Client: A small helical alanine, ringed by larger hydrophobic side chains, marks this site on a response regulator from Ensifer. I have a nanobody against it, with both chains numbered sequentially.

Target: MFVTEGRSVLVLEDEPIIALDLEELLAEAGFEIVQVFSACADAAAWLEANTPQLGILDPRVRDGFCTSIAQTLLERSVPFIVYSGQAPAPDDETSSVFSKGIFLTKPCRPDILLNAIATETLRTG

Starting nanobody: EVQLVESGGGTVQPGGSLRLSCEVSGTTSDILFMGWDRQAPGKQRELVATIFGDKYTVYADSVKGRFAISRDKDKNTVYLEMNNLKPEDTAVYYCDVVRPGTPKRPLVRSWGQGTQVTVSS

Predicted complex (target, then binder):
């Protein structure tokens, strides 16, 4: 079921099959506007004119670590999920920014992802 | 702006059942997801159950298998069926909704006044 405007999710994901799965799940869950970017630069350009309601971020995509994207979302009080294929690195700087979102290791079941979304919006909302 | 009214609370023996209802009114076309939280005396508010759209439901581990959230597709009403109730389920139960906000606060969660559930042994 489509719900009206104001339902945008920013997705940083450079694996096309994973991105498609996320788009399908999020649309079925009621997030009808899913903006998928495989590069930090493209997401940054989009954020110049737009603010999403939620982020699902792989911290590393084709053009590197997207620390600036996470920082922008934090500054705008946009909740985000860190959705990564790798365990969190012990690196202080990367961990500091991304630790403000719930970390999930991909792949995960749809209910785990949706529960993280509900939890993260309770913490920030 | 939305208004949420919870009902169906009460006192029940352990092992009993209750059905909570939440009527949502006002500007409801922009609701992203909705659900139930609870708060016991002296404890922090915790998520109980959430429904995304009209299809996906998620639950806190402590209630999984005992509680069921649903919504009426023709109404803005959300329900919580609570079965096999335990003393630790005693709390005020709040219906909530999450909606888009402003650029400074992109998501807003709203709660109703709450309904008391007491499981006494």
């Amino acid at each position: 079921m489509f719900v009206t405007e104001g339902r945008s999710v920013l997705v940083l994901e450079d694996e096309p099959i994973i991105a498609l799965d996320l788009e399908e799940l999020l649309a079925e869950a009621g997030f009808e506007i899913v903006q998928v970017f495989s590069a930090c630069a493209d997401a940054a350009a989009w954020l110049e004119a737009n603010t999403p309601q939620l982020g699902i971020l792989d911290p590393r995509v084709r053009d590197g670590f997207c620390t600036s994207i996470a920082q922008t979302l934090l500054e705008r009080s946009v909740p985000f999920i860190v959705y990564s294929g790798q365990a969190p690195a012990p690196d202080d700087e990367t961990s500091s920014v991304f630790s403000k979102g719930i970390f999930l290791t991909k792949p995960c079941r749809p209910d785990i992802l949706l529960n993280a979304i509900a939890t993260e919006t309770l913490r920030t909302g | 702006e939305v208004q949420l009214v919870e009902s169906g609370g009460g006192t029940v023996q352990p092992g009993g059942s209750l059905r909570l209802s939440c009527e949502v009114s006002g500007t409801t076309s922009d609701i992203l997801f909705m659900g139930w939280d609870r708060q016991a005396p002296g404890k922090q508010r915790e998520l109980v159950a959430t429904i995304f759209g009209d299809k996906y439901t998620v639950y806190a581990d402590s209630v999984k298998g005992r509680f069921a959230i649903s919504r009426d597709k023709d109404k803005n009403t959300v329900y919580l069926e609570m079965n096999n109730l335990k003393p630790e389920d005693t709390a005020v139960y709040y219906c909530d909704v999450v909606r888009p906000g402003t650029p400074k606060r992109p998501l807003v969660r709203s709660w109703g006044q709450g309904t008391q559930v007491t499981v006494s042994s």

How do they meet?

Consultant: That alanine is the target's Ala118, covered by the binder's Phe33, Leu47, Thr50 and Phe52. CDR2 extends to the helix bearing the target's Glu28, while CDR1 and CDR3 reach loops around its Arg7 and Gln53. All structures and changes in binding here are computed, with none measured. Each candidate is compared with the parent, the best design so far.

Client: What does the binder's Pro103→Arg do in CDR3?

Consultant: Predicted binding stays about level. Proline only grazes the target's Thr51 and Arg76, and arginine only grazes Phe2, Thr4 and Arg76. Neither makes a firm contact, so the parent stays.

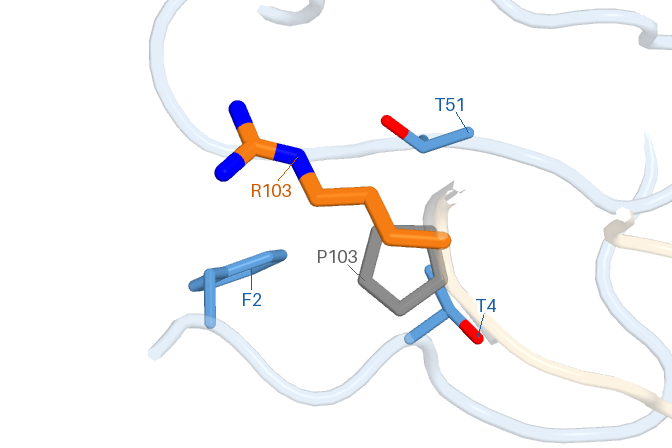
Pro103→Arg near the target's Phe2, Thr4 and Thr51, with the old side chain gray, the new one orange and target residues blue. Each close-up shows one of several predicted models, with close polar atoms joined by dashes; the description keeps to bonds found in a majority of the models.

Client: And Leu107→Pro, in the same loop?

Consultant: That candidate is predicted to bind more weakly. Leucine rests against the target's Gln53, Pro79 and Thr121, whereas with proline no reliable pose emerges. Proline's shorter reach and constrained backbone may both be responsible.

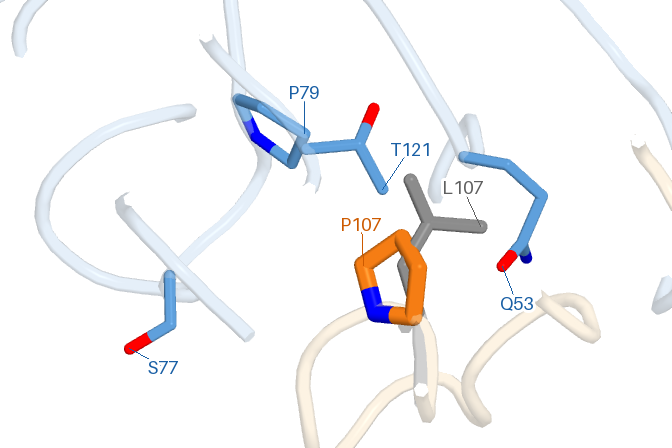
Leu107→Pro with the target's Gln53, Ser77, Pro79 and Thr121.

Client: What about Thr50→Arg in CDR2?

Consultant: It is predicted to diminish binding sharply. Threonine sits against the target's Ala118, and the arginine candidate cannot be placed with confidence. A long, charged side chain probably has no room over this nonpolar patch.

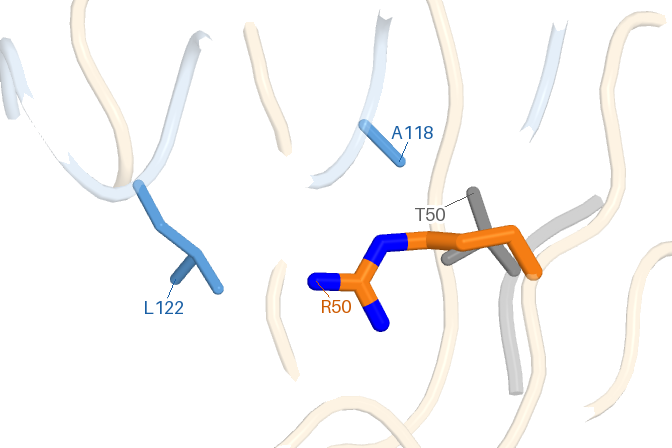
Thr50→Arg with the target's Ala118 and Leu122.

Client: How does Val98→Leu fare in CDR3?

Consultant: It is predicted to bind more weakly. Leucine leans on the target's Thr121, which valine only brushes, but the binder's Phe33 loses its own contact there. The extra bulk may simply displace a useful neighbor.

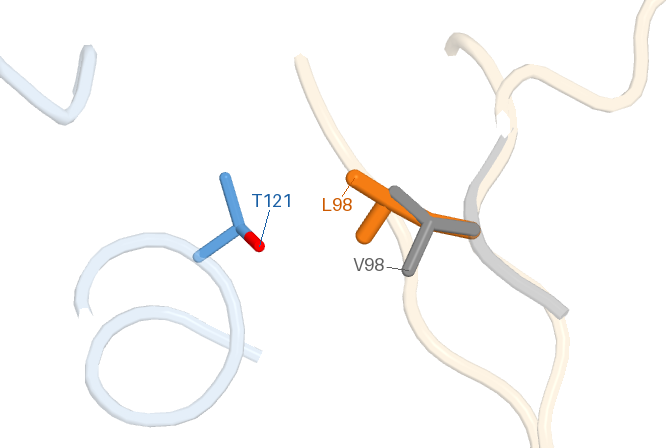
Val98→Leu beside the target's Thr121.

Client: And Val58→Asn in CDR2?

Consultant: This replacement is predicted to diminish binding. Valine touches the target's Asp111, Leu114 and Asn115; asparagine lets go of Leu114, plausibly because a polar amide suits leucine poorly. The binder's Pro100 gains contact with the target's Arg7, evidently without compensating.

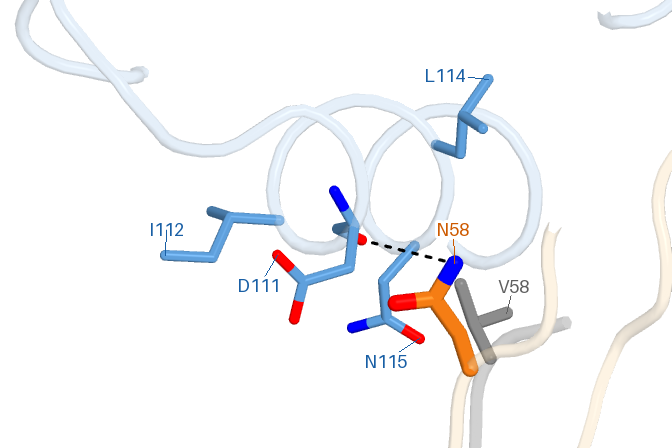
Val58→Asn with the target's Asp111, Ile112, Leu114 and Asn115.

Client: What happens with Tyr56→Trp, nearby?

Consultant: The candidate is predicted to bind more tightly and becomes the parent. Like tyrosine, tryptophan lies against the target's Leu25, Glu28 and Leu114 and hydrogen-bonds to Glu28, but it trades Ala29 for Pro110. The broader ring probably covers this hydrophobic surface better while still offering the glutamate a donor.

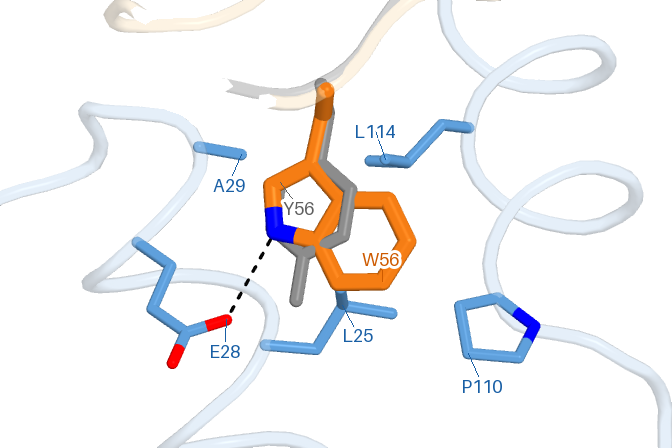
Tyr56→Trp with the target's Leu25, Glu28, Ala29, Pro110 and Leu114.

Client: Suppose we combine Trp56→Tyr/Thr57→Ser/Pro100→Glu.

Consultant: Together they are predicted to diminish binding. Tyrosine gives up the target's Pro110 for Ala29, and position 57 has no lasting contact either way. In CDR3, glutamate keeps proline's contact with the target's Gly6, adds Gln53 and hydrogen-bonds to the Arg7 backbone. Losing tryptophan is a likely cause, given the previous candidate, though the replacements are not separated here.

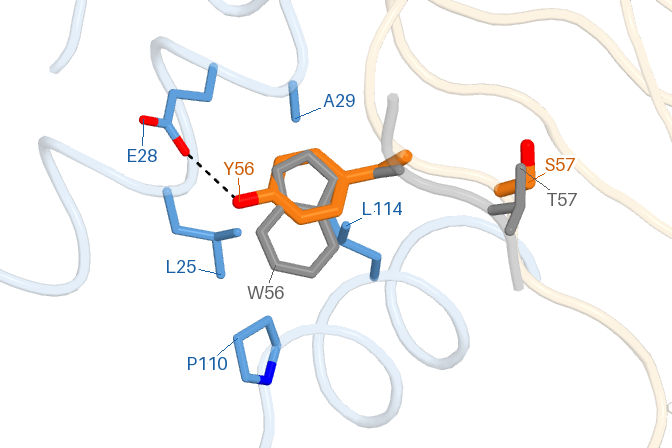
Trp56→Tyr/Thr57→Ser with the target's Leu25, Glu28, Ala29, Pro110 and Leu114.

Client: What about Pro100→Asp alone?

Consultant: Little change in binding is predicted, so the tryptophan parent stays. Aspartate exchanges contact with the target's Gly6 for a hydrogen bond to Gln53. The binder's Pro106 shifts from the target's Ser77 to Gln53, and its Val58 loses Leu114. Gains and losses may cancel.

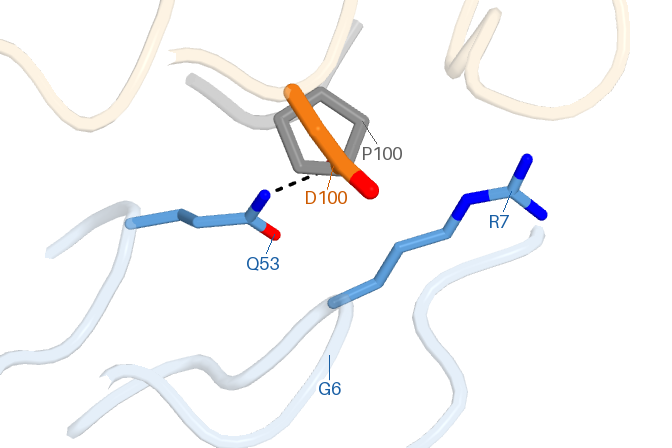
Pro100→Asp with the target's Gly6, Arg7 and Gln53.

Client: And Ser29→Phe/Thr50→Ala/Tyr59→Leu?

Consultant: That combination is predicted to bind more weakly. In CDR1, position 29 keeps its backbone hydrogen bond to the target's Arg7, and in CDR2, position 59 still just skims Asn115. Alanine, however, scarcely reaches the target's Ala118. The binder's Phe33 loses Phe31, and its Leu47 loses Thr119 and Leu122, although its Lys64 gains a salt bridge to Asp111. A looser center could explain the result, but no single replacement can be blamed.

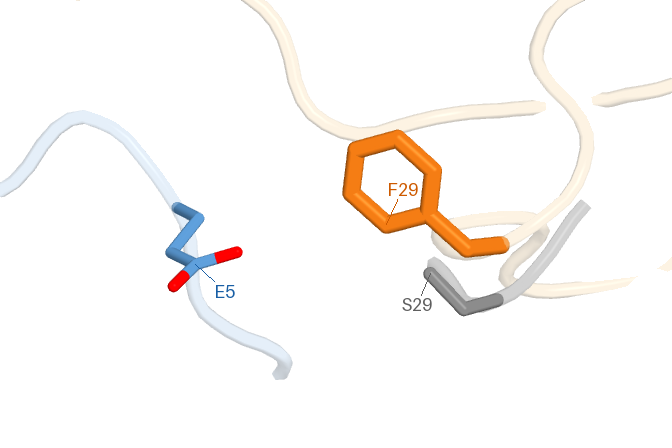
Ser29→Phe near the target's Glu5.

Client: Does Ser29→Trp alone change anything?

Consultant: Binding is predicted to be much the same. The hydrogen bond to the target's Arg7 persists, and since it uses the binder's backbone, the side chain seems to matter little.

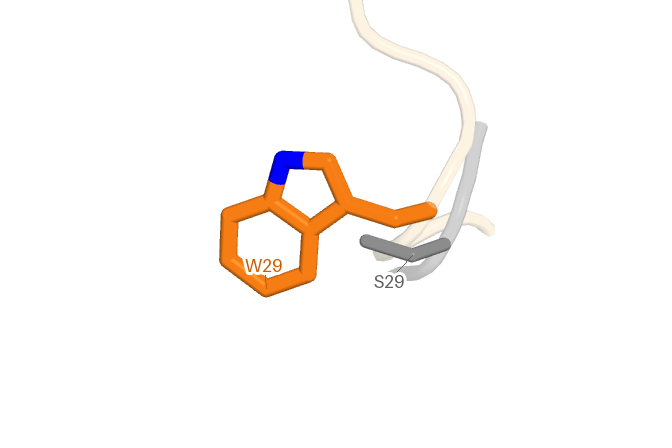
Ser29→Trp, with no target residue close enough to draw.

Client: What about the binder's Arg109→Tyr in CDR3?

Consultant: It is predicted to diminish binding. Arginine hydrogen-bonds to the target's Thr121 and Ala118 backbone while lying against Leu122; tyrosine retains only the Leu122 contact. A rigid ring probably cannot deliver a donor as a flexible, basic side chain can. The binder's Lys64 pairs with the target's Asp111 and its Val98 meets Thr121, but these do not make up the difference.

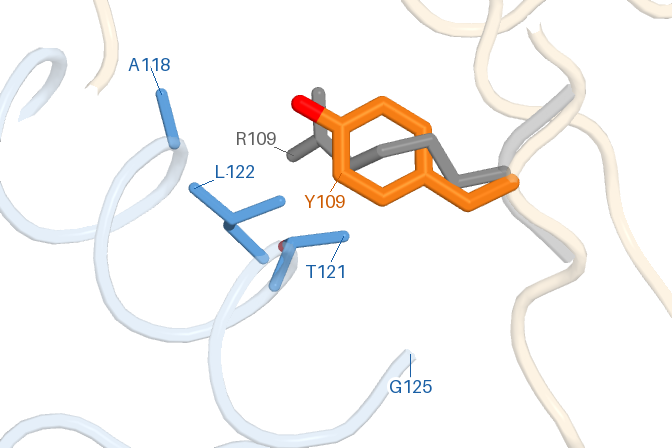
Arg109→Tyr with the target's Ala118, Thr121, Leu122 and Gly125.

Client: And Pro100→Met?

Consultant: Predicted binding hardly moves. Methionine extends proline's contact with the target's Gly6 to Arg7 and Gln53, while the binder's Val58 slips off Leu114. Touching more of these loops is apparently not enough.

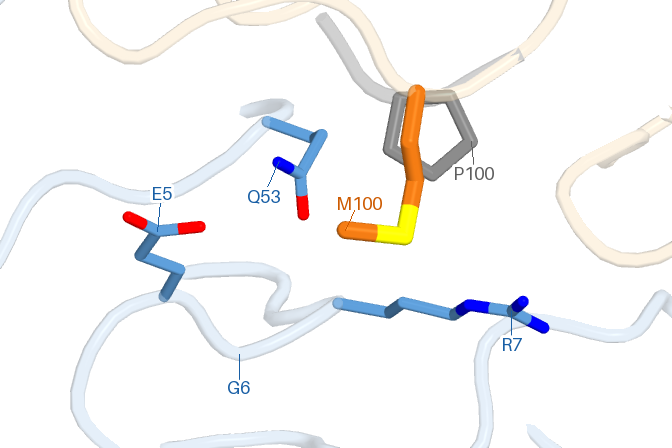
Pro100→Met with the target's Glu5, Gly6, Arg7 and Gln53.

Client: How does Asp96→Val/Pro100→Val/Arg109→Lys fare, all in CDR3?

Consultant: The set is predicted to boost binding and becomes the parent. Val96 reaches the target's Leu122, where aspartate has no stable contact, and the binder's framework Trp111 joins it. Val100 touches the target's Arg7 as well as Gly6. Lys109 stays against Leu122 and moves the hydrogen bonding to the backbones of Thr121 and Thr124.

Elsewhere, the binder's Lys64 pairs with the target's Asp111 and its Val98 meets Thr121, while its Phe33, Leu47 and Pro106 lose Phe31, Thr119 and Ser77, respectively. A more hydrophobic enclosure for Leu122 is a plausible explanation, but the credit belongs to the set.

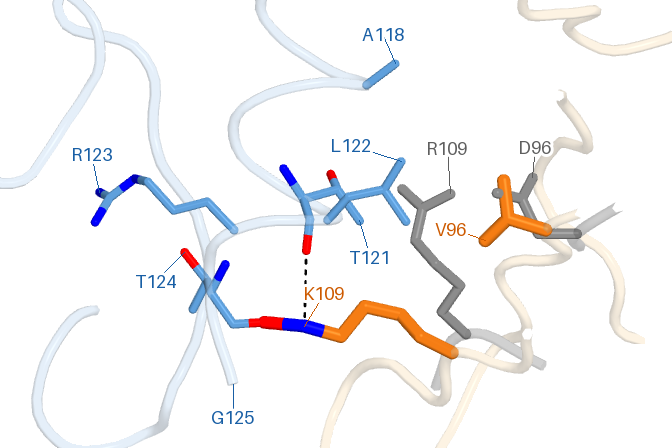
Arg109→Lys/Asp96→Val with the target's Ala118 and Thr121 through Gly125.

Client: What does Leu107→Ile do?

Consultant: This candidate is predicted to bind more tightly and takes over as parent. Leucine by now touches only the target's Gln53 and Pro79; isoleucine keeps both and recovers Thr121. Its branching nearer the backbone may fit better, even though the binder's Val98 loses Thr121 and its Ile31 loses a backbone hydrogen bond to Arg7.

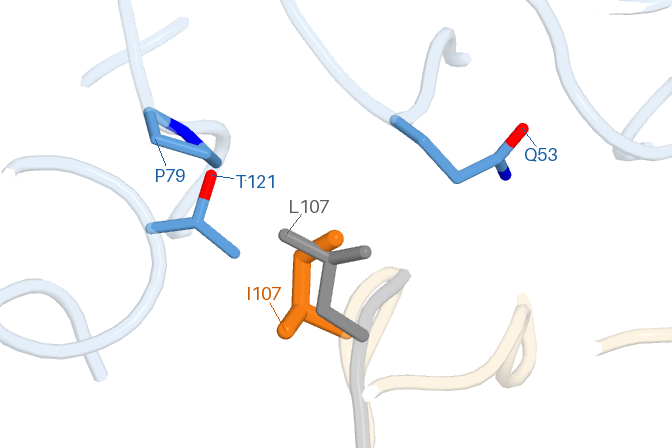
Leu107→Ile with the target's Gln53, Pro79 and Thr121.

Client: And Leu32→Phe in CDR1?

Consultant: It is predicted to bind more weakly. Both side chains lie against the target's Arg7, Phe31 and Gln53, so the contacts do not explain the loss.

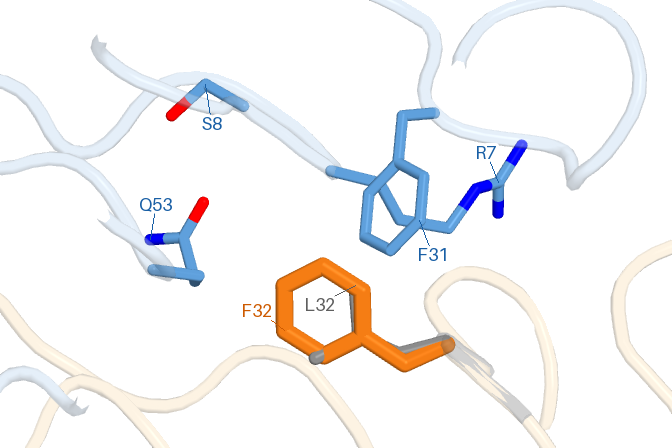
Leu32→Phe with the target's Arg7, Ser8, Phe31 and Gln53.

Client: What about Thr57→Ser by itself?

Consultant: The prediction is essentially unchanged binding. Neither residue holds on to the target. The binder's Ile31 regains its backbone bond to the target's Arg7 and its Pro106 meets Arg76, with no clear benefit.

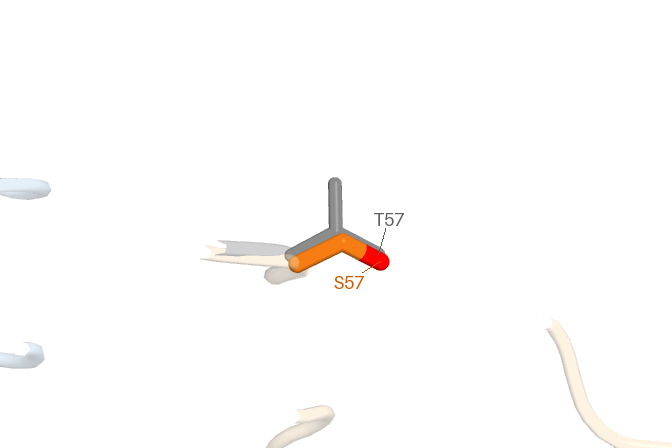
Thr57→Ser, with no target residue near enough to show.

Client: And Ser29→Tyr?

Consultant: It is predicted neither to boost nor to diminish binding appreciably. As with tryptophan, the backbone hydrogen bond to the target's Arg7 survives and the ring adds no contact.

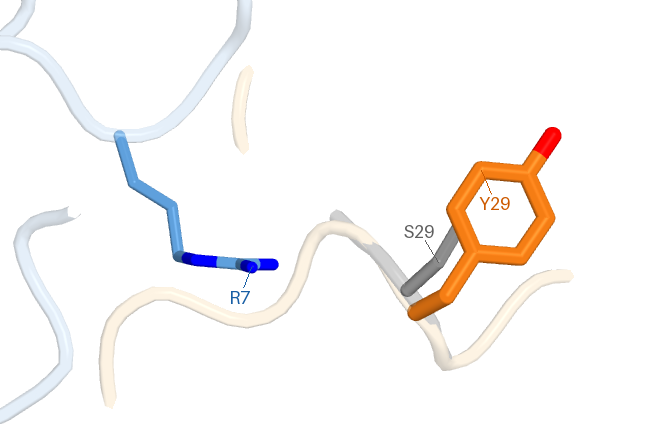
Ser29→Tyr near the target's Arg7.

Client: What does Asp30→Arg do next door?

Consultant: Predicted binding remains similar. Aspartate only brushes the target's Arg7, whereas arginine forms a salt bridge with its Glu32, and the binder's Val100 loses Gly6. An ion pair at the rim may gain little over interacting with water.

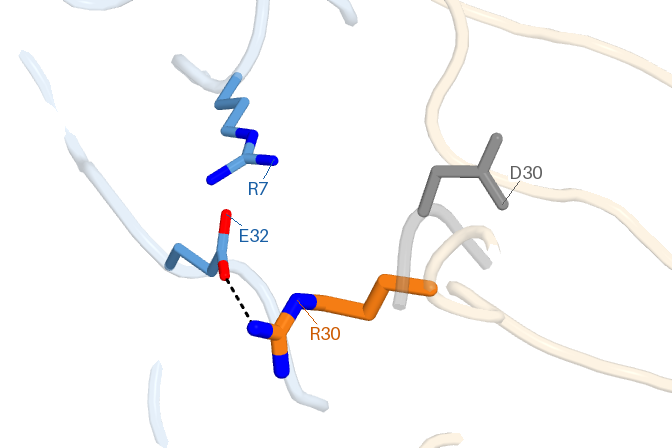
Asp30→Arg with the target's Arg7 and Glu32.

Client: Which design is best overall?

Consultant: The one carrying Tyr56→Trp/Asp96→Val/Pro100→Val/Leu107→Ile/Arg109→Lys. It is predicted to bind far more tightly than the starting nanobody, with a confidently modelled interface.

Final nanobody: EVQLVESGGGTVQPGGSLRLSCEVSGTTSDILFMGWDRQAPGKQRELVATIFGDKWTVYADSVKGRFAISRDKDKNTVYLEMNNLKPEDTAVYYCVVVRVGTPKRPIVKSWGQGTQVTVSS

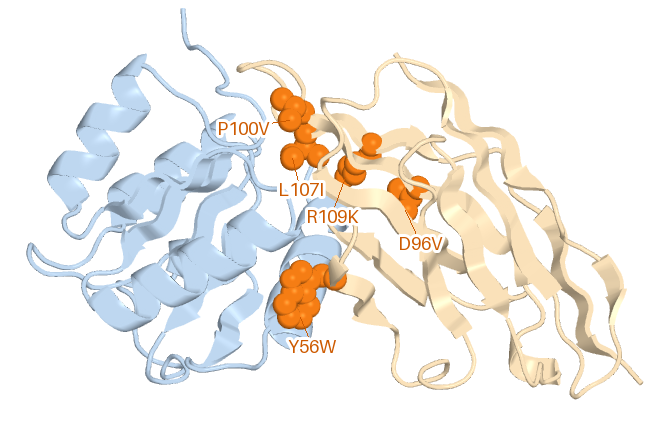
The final complex, with the target pale blue, the binder pale orange and side chains that differ from the start as orange spheres.

Client: So what does this target want from a binder?

Consultant: The predictions favor close hydrophobic coverage of its helices. The binder's Phe33, Leu47, Thr50 and Phe52 cover the target's Ala118, with compact threonine suiting position 50. Position 56 prefers a broad aromatic donor, spanning the target's Leu25, Pro110 and Leu114 while bonding to Glu28, which also pairs with the binder's Lys55. Position 58 does better with nonpolar valine than with asparagine.

In CDR3, they favor isoleucine at 107, against the target's Gln53, Pro79 and Thr121, and a flexible, basic donor at 109. Lysine there is supported only together with Val96 and Val100.

They argue against arginine at binder position 50, proline at 107, tyrosine at 109 and extra bulk at 32 or 98. The single replacements at 29, 30, 57, 100 and 103 leave predicted binding about the same, even when they add a hydrogen bond or salt bridge.